The target, a NIPSNAP domain-containing protein from Paenibacillus, had the sequence: MRKIFVEYKIKSDYREPYLKFMSERIAAYNGQGIRIEWLEGADQAQLFVEIWHNTSEDFYLQLKKERTEELAKPTLWEPFHVWIEGGRAKIHVWEFKQVTPSSK

The starting design, a 68-residue minibinder, had the sequence: NPIYEDEAEFLRSLIRKARNNPEAVEEIEEWARGSGFLEWIRKRVSEEEYEELKRLFEELLRVVREQQ

This is the structural model for those sequences.
């Protein structure tokens, strides 16, 4: 089982459009069977974490590319990049595997 | 105004990308239709800045429409 973590800070001035955008993205992905946990730092406002479930390695590679790179072809993430504190370089995307000690 | 500068650069870049990538206009239209961009930005920029952003936003929609 694989999970994707995404971490970034949102500039305070863009909180409202970010929350609207992300709510809509989460709803759309949930309709596709991909669940996203959406968290904000309890002691660090504007620091967001997303945890993506029911994903694949191919999905991760594409998501990382779309979320972190300047692409010639626009994606649905284009407005998101405007809002990032410190710019694209500060969007962190990792893939994690479930640790299963009893796994064969 | 840094919000104006950010959003103007964003719209100009997106217009360029839309012209150069006709197969990608569905993503752009989906954002534009649902975003509430003009409503949100109106509260955060001067009247002069708003009129320029509105012009750019409308140009983006025109470019998208021409490629459909």
């Amino acid at each position: 089982m694989r999970k994707i973590f995404v971490e970034y800070k949102i500039k305070s001035d863009y909180r409202e459009p970010y929350l609207k955008f992300m709510s809509e993205r989460i709803a759309a992905y949930n309709g596709q069977g991909i669940r996203i946990e959406w968290l904000e730092g309890a002691d660090q406002a504007q620091l967001f974490v997303e945890i993506w479930h029911n994903t694949s390695e191919d999905f991760y590679l594409q998501l990382k590319k779309e979320r972190t790179e300047e692409l010639a072809k626009p994606t649905l993430w284009e407005p998101f990049h405007v809002w990032i504190e410190g710019g694209r370089a500060k969007i962190h995307v990792w893939e994690f595997k479930q640790v299963t000690p009893s796994s064969k | 105004n840094p919000i104006y500068e950010d959003e103007a650069e964003f719209l100009r870049s997106l217009i360029r990308k839309a012209r150069n990538n006709p197969e990608a206009v569905e993503e752009i239209e989906e954002w534009a239709r649902g975003s509430g961009f003009l409503e949100w930005i109106r509260k955060r920029v001067s009247e002069e800045e708003y009129e320029e952003l509105k012009r750019l936003f409308e140009e983006l929609l025109r470019v998208v429409r021409e490629q459909q």

The site combined helical target residues, including Glu16, Pro17, Glu78, Pro79 and Val82, with loop residues Lys11, Asp13, Tyr14 and the stretch from Glu70 to Leu76. The binder met it with three helices and the loop after its first helix. All structures and binding effects were computed rather than measured, and they may be mistaken.

The paired swaps D6E and F10L seemed to diminish predicted affinity sharply relative to the starting design. In the binder's first helix, Asp6 had formed a salt bridge with target Lys11 and a hydrogen bond with target Tyr14, while Phe10 lay against target Glu78, Pro79 and Val82. The variant could not be placed reliably on the target. A longer acid or the loss of the broad aromatic ring may have spoiled the fit, but the two were not separated.

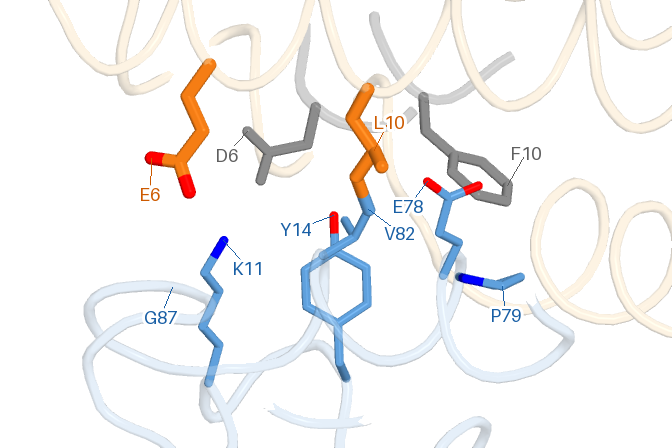
D6E and F10L near target Lys11, Tyr14, Glu78, Pro79 and Val82, with old side chains in gray, new ones in orange and target residues in blue. Dashes in these pictures mark polar contacts in a single prediction; the text counts only contacts that most of the models share.

With E27V in place, predicted binding rose. Glu27, in the binder's second helix, had rested against target Leu76; valine reached both Thr75 and Leu76. Binder Leu14 also gained contact with target Pro74, while binder Ala24 lost touch with target Lys73. A compact hydrophobic side chain probably suited this largely nonpolar patch better than a carboxylate did. The swap was kept, making this the best design so far.

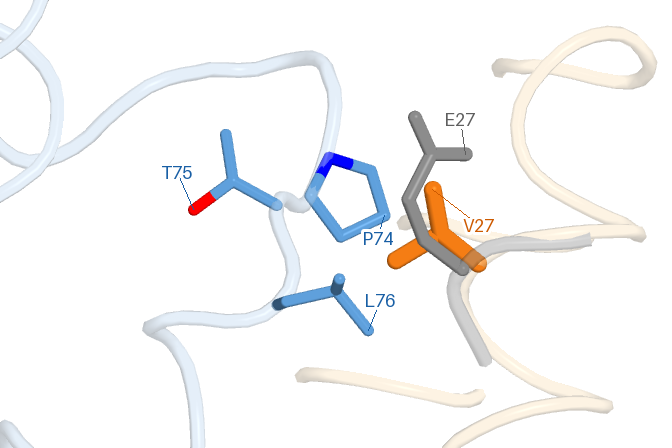
E27V beside target Pro74, Thr75 and Leu76.

The design carrying F10Y and E30W was predicted to bind far more loosely than the best design so far. It gave no dependable model of the complex. Tyrosine added a hydroxyl to the binder ring facing target Glu78, Pro79 and Val82, and tryptophan replaced a second-helix glutamate that had touched target Leu76. Added bulk at either position could have interfered, and both swaps were dropped.

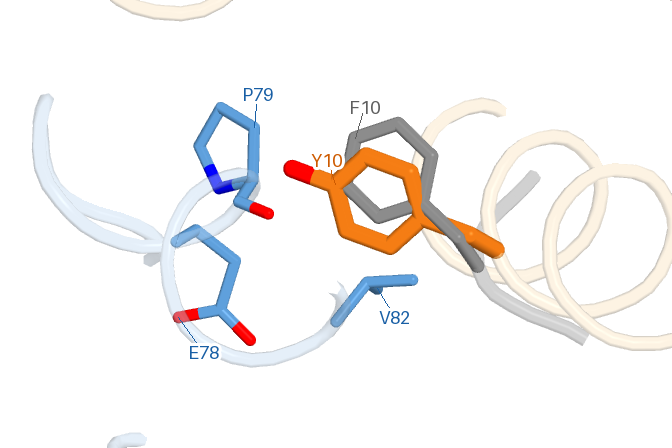
F10Y beside target Glu78, Pro79 and Val82.

V27F greatly weakened modelled affinity for the target. The phenylalanine gave up valine's contacts with target Thr75 and Leu76 and only grazed Pro74. Other contacts went too: binder Asn21 with target Lys73, binder Glu30 with target Leu76, and a backbone hydrogen bond from binder Gly34 to target Lys20. Hydrophobicity alone was evidently insufficient here, and the ring was probably too large to let the second helix sit close. Valine stayed.

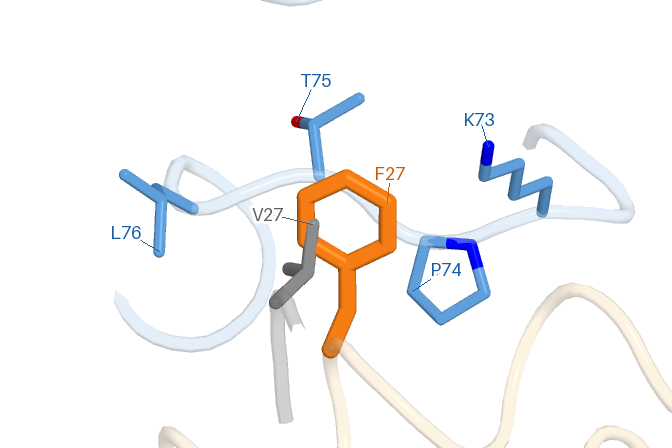
V27F beside target Lys73, Pro74, Thr75 and Leu76.

The variant with P2L and I3Y was computed to be a severely impaired binder. At the start of the binder's first helix, Pro2 had brushed target Tyr14, and Ile3 had lain against target Asp13 and Tyr14. No reliable bound arrangement emerged after the swaps. Tyrosine may have crowded that spot, or removing proline may have altered the start of the helix.

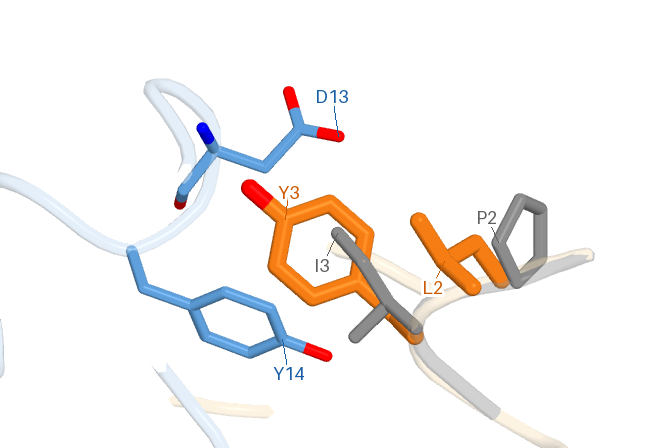
P2L and I3Y near target Asp13 and Tyr14, with the variant laid onto the earlier design's pose.

Incorporating K17M was expected to reduce affinity steeply. Lys17, in the binder's first helix, had formed salt bridges with target Glu70 and Glu78, donated a hydrogen bond to the backbone of target Leu71 and leaned on target Pro74. With methionine, the binding mode became uncertain. Because methionine retains a long flexible chain but lacks the charged amino group, this single swap suggested that the charge and its hydrogen bonding were what mattered.

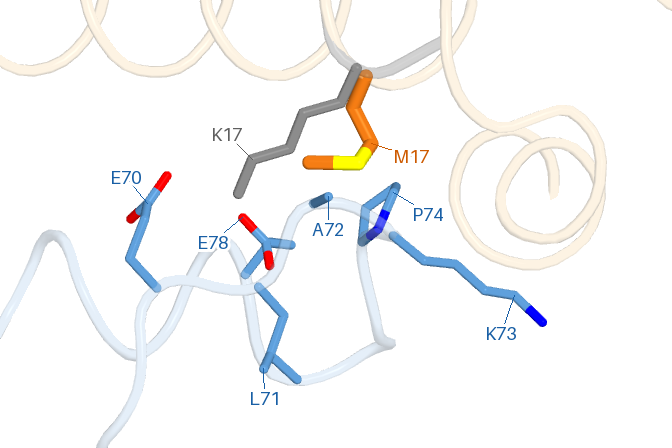
K17M among target Glu70, Leu71, Pro74 and Glu78, with the variant laid onto the earlier design's pose.

K17E together with E23R appeared to lower predicted affinity by a wide margin. Again the complex could not be modelled with confidence. The first swap would put an acid between target Glu70 and Glu78. The second would put a positive charge in the binder's loop, where Glu23 had touched target Lys73. Both invited repulsion, although the methionine result implied that losing binder Lys17 could have been enough.

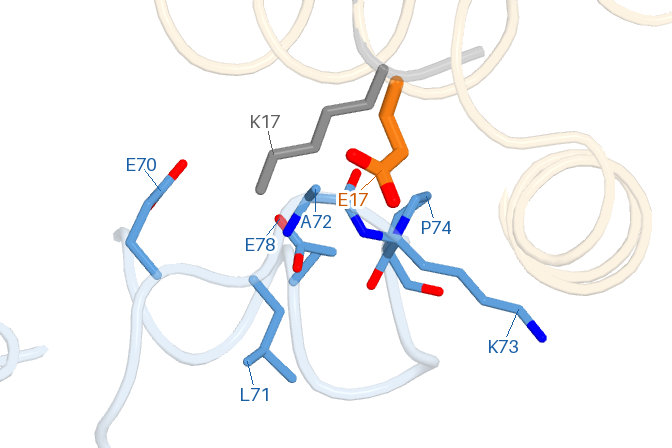
K17E among target Glu70, Leu71, Pro74 and Glu78, with the variant laid onto the earlier design's pose.

With K17L and W31Q in place, computed binding fell heavily. Leucine could supply neither the salt bridges nor the backbone hydrogen bond of binder Lys17. Glutamine removed the second-helix indole that had covered target Pro79, a favorable pairing of aromatic and proline rings. The design had no settled position on the target, and the contribution of binder Trp31 could not be distinguished from that of the lysine.

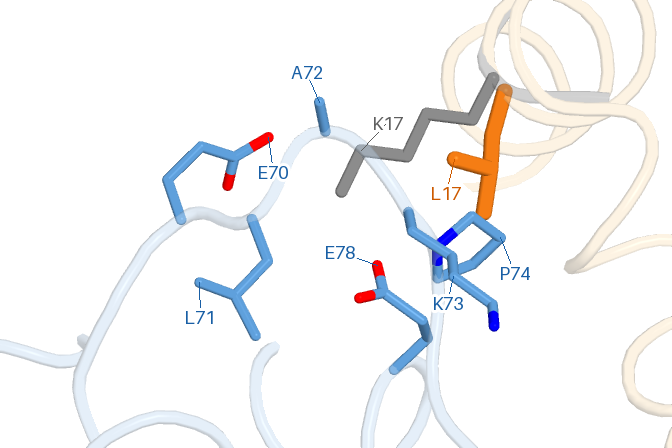
K17L among target Glu70, Leu71, Pro74 and Glu78, with the variant laid onto the earlier design's pose.

The D6N design was predicted to be much weaker than the best design so far. Binder Asp6 had paired with target Lys11 while also touching and hydrogen bonding to target Tyr14. Asparagine is nearly the same size but neutral, and it left no trustworthy model of the complex. In this sequence, the carboxylate apparently helped secure the early part of the first helix.

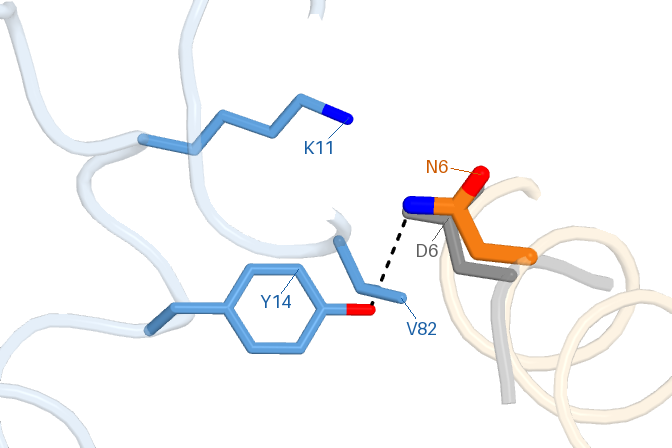
D6N beside target Lys11, Tyr14 and Val82.

L14I combined with N21D weakened predicted affinity. In the binder's first helix, Ile14 kept leucine's contact with target Pro74 and added one with Glu78. In the binder's loop, Asp21 still touched target Lys73 but lacked asparagine's hydrogen bond to the backbone of target Ala72. Binder Glu23 switched from simple contact to a salt bridge with target Lys73. Losing the amide, which can donate a hydrogen bond where aspartate cannot, plausibly outweighed these gains, though neither swap was tested alone.

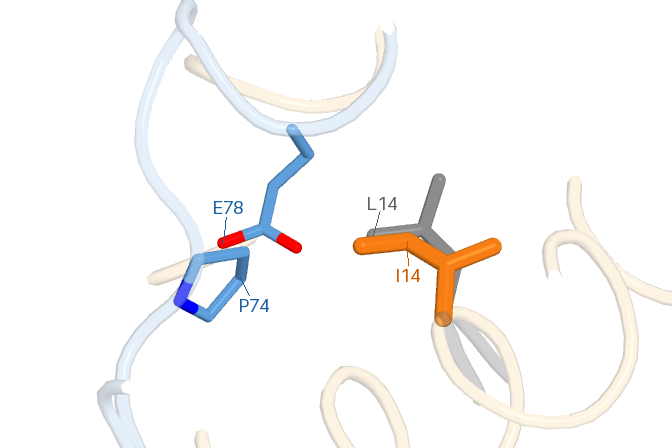
L14I beside target Pro74 and Glu78.

The variant bearing I3A and F10Q was modelled as a far poorer binder. Alanine trimmed the binder side chain that had met target Asp13 and Tyr14, and glutamine replaced the ring against target Glu78, Pro79 and Val82 with a polar group. Its placement on the target was unresolved. The combined loss of nonpolar surface from the first helix was a likely cause.

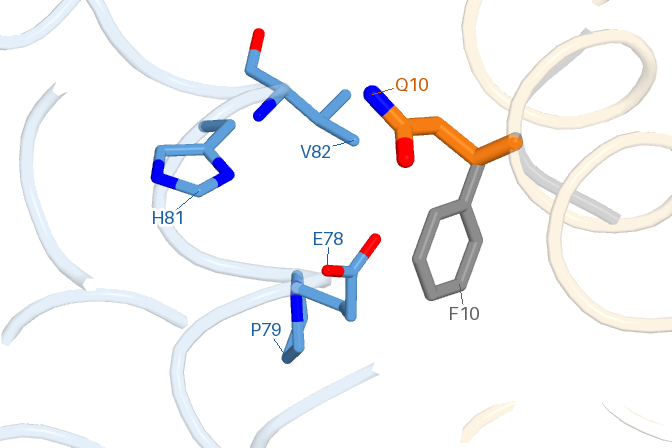
F10Q near target Glu78, Pro79, His81 and Val82, with the variant laid onto the earlier design's pose.

Incorporating F10Y and E30D was expected to reduce affinity. Binder Tyr10 preserved the contacts with target Glu78, Pro79 and Val82, whereas the shorter Asp30 no longer reached target Leu76 or held any other lasting contact. Binder Leu14 lost target Pro74, and binder Lys17 came near the like charge of target Arg88. The setback was smaller than with F10Y and E30W, suggesting that tryptophan had added to that earlier loss. Neither swap was adopted from this design.

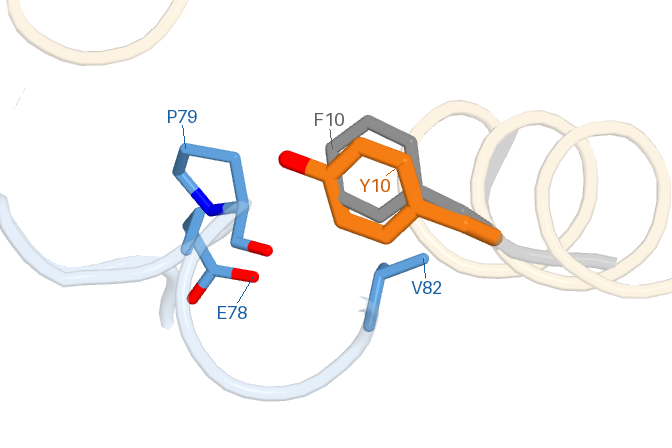
F10Y against target Glu78, Pro79 and Val82.

E7R with E23G seemed to cut predicted affinity drastically. Glu7, in the binder's first helix, had only skimmed target Tyr14, Val82 and Trp83, and binder Glu23 had touched target Lys73. Those modest contacts did not explain why the variant lacked a reliable binding mode. Arginine's bulk and reversed charge, or glycine's flexibility in the loop, may have contributed.

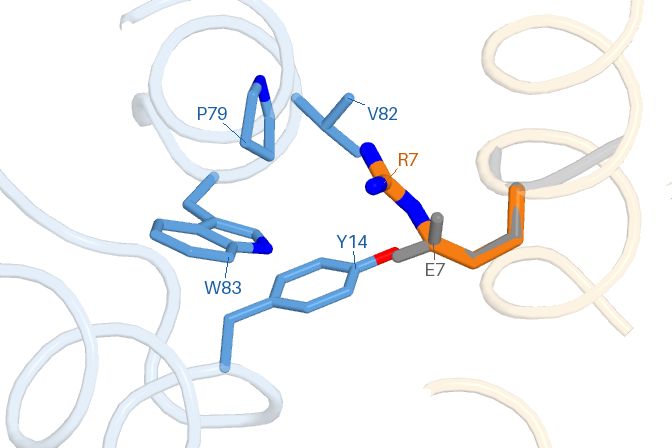
E7R near target Tyr14, Val82 and Trp83, with the variant laid onto the earlier design's pose.

With E7P in place, modelled binding dropped sharply. The complex was poorly defined, even though binder Glu7 had made only glancing contacts with target Tyr14, Val82 and Trp83. Proline lacks the backbone NH needed within a helix, so it probably distorted the segment carrying binder Asp6 and Phe10.

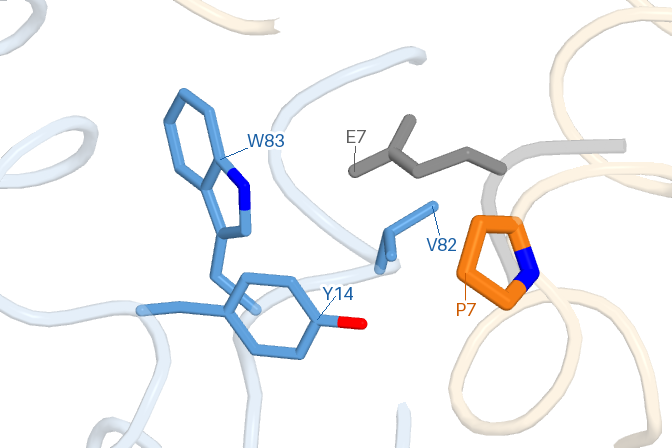
E7P beside target Tyr14, Val82 and Trp83.

The design with S13N and R44K was predicted to bind more tightly than the best design so far. In the binder's first helix, Ser13 had scarcely reached target Glu70, whereas the longer asparagine hydrogen bonded to it. In the binder's third helix, Arg44 had formed a salt bridge with target Glu16. Lys44 merely brushed target Asp13, but neighboring binder Lys43 took over the bridge. A hydrogen bond was thus added without leaving that acid unpaired, which may explain the gain. Both swaps were carried forward.

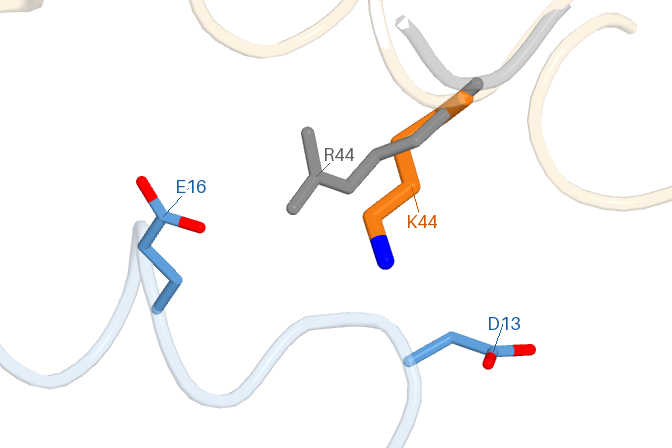
R44K near target Asp13 and Glu16.

E7N together with E30D improved computed affinity for the target. Binder Asn7 formed a hydrogen bond with target Tyr14, which the glutamate had hardly touched, while binder Asp6 relinquished its own bond to that tyrosine. Binder Asp30 again lost contact with target Leu76, and binder Leu14 gained contact with target Glu78. The short amide at position 7 was a plausible source of the improvement, but it was not isolated. Both swaps were kept, and this became the best design so far.

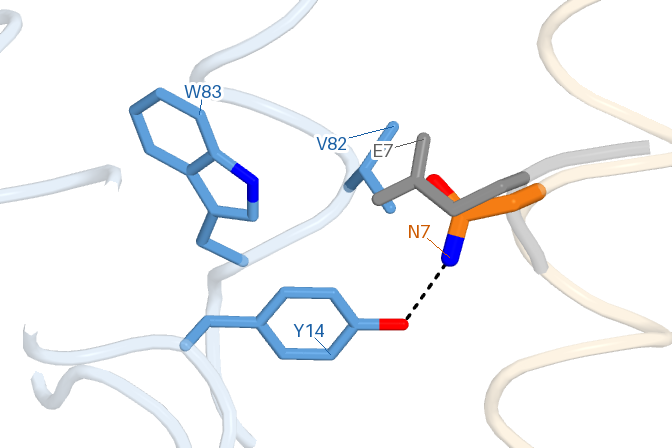
E7N beside target Tyr14, Val82 and Trp83.

The variant with N21W and A24W was predicted to be a greatly impaired binder. In the binder's loop, Trp21 held no stable contact, forfeiting asparagine's hydrogen bond to the backbone of target Ala72 and its contacts with Lys73 and Pro74. Binder Trp24 met target Pro74 and Glu78, where alanine had met Lys73 and Pro74. Binder Asp6 also lost its bridge to target Lys11, binder Leu14 its contact with target Glu78, and binder Lys17 its bond to the target Leu71 backbone. Such widespread losses suggested that the two indoles together had displaced the binder.

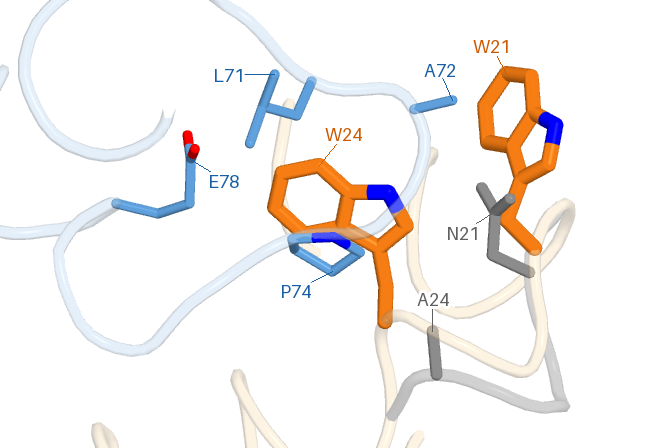
N21W and A24W near target Leu71, Ala72, Pro74 and Glu78, with the old binder laid onto the new pose.

Incorporating D6N and A24H was not expected to alter affinity appreciably. Binder Asn6 lost the salt bridge and only lightly touched target Lys11, Tyr14 and Val82. Binder His24 retained alanine's contacts with target Lys73 and Pro74, and the hydrogen bond from binder Asn13 to target Glu70 reappeared. D6N alone had been very damaging in the predictions for an earlier sequence. Binder Asn7, now bonded to target Tyr14, may have made the aspartate less necessary, or histidine may have compensated. The swaps were not kept.

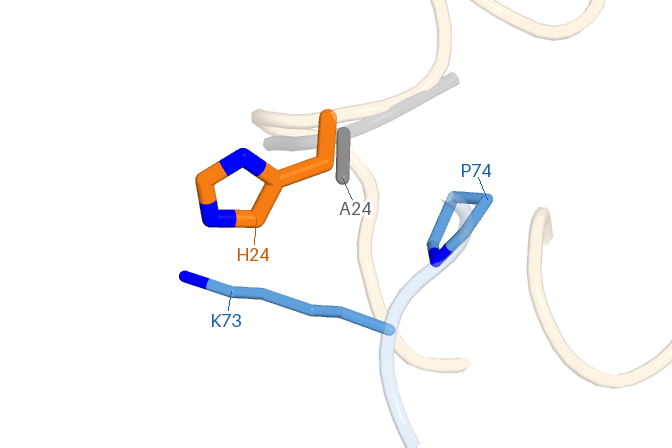
A24H beside target Lys73 and Pro74.

The best design overall carried E7N, S13N, E27V, E30D and R44K. It had a confidently modelled interface and was predicted to bind far better than the starting design. Its sequence was: NPIYEDNAEFLRNLIRKARNNPEAVEVIEDWARGSGFLEWIRKKVSEEEYEELKRLFEELLRVVREQQ

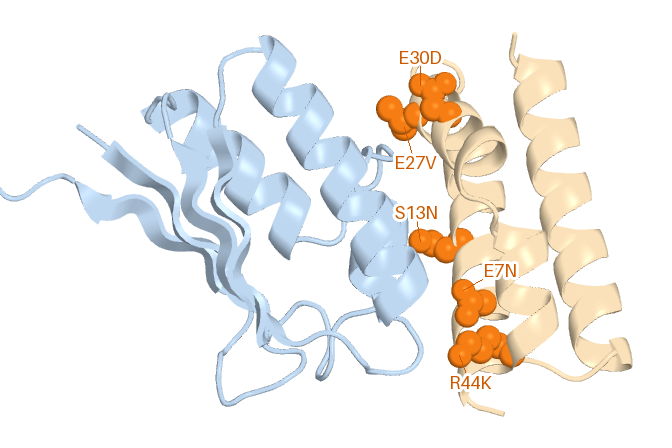
The final complex, with the target in pale blue, the binder in pale orange and side chains that differ from the start as orange spheres.

For this target, the predictions favored a lysine at binder position 17, bridging target Glu70 and Glu78 and bonding to the Leu71 backbone; every design that replaced it fared much worse. They favored a compact hydrophobe such as valine at binder position 27, against target Pro74, Thr75 and Leu76. Phenylalanine at binder position 10, facing target Pro79 and Val82, was never bettered, although it was changed only in paired swaps. Binder Ile3, Leu14, Ile28, Trp31 and Trp40 supplied the other main nonpolar contacts, none of them tested alone.

Around this core, the predictions favored short polar side chains on the binder: Asp6 for target Lys11, Asn7 for target Tyr14 and Asn21 for the target Ala72 backbone. The need for the aspartate depended on the rest of the sequence, and binder Asn13 offered a less consistent bond to target Glu70. Target Glu16 was matched by a basic residue on the binder's third helix, finally Lys43. The binder changes that the predictions most clearly disfavored were removing the positive charge at position 17, placing proline at position 7, and crowding the target's loop with large aromatics, whether at position 27 or at 21 and 24 together.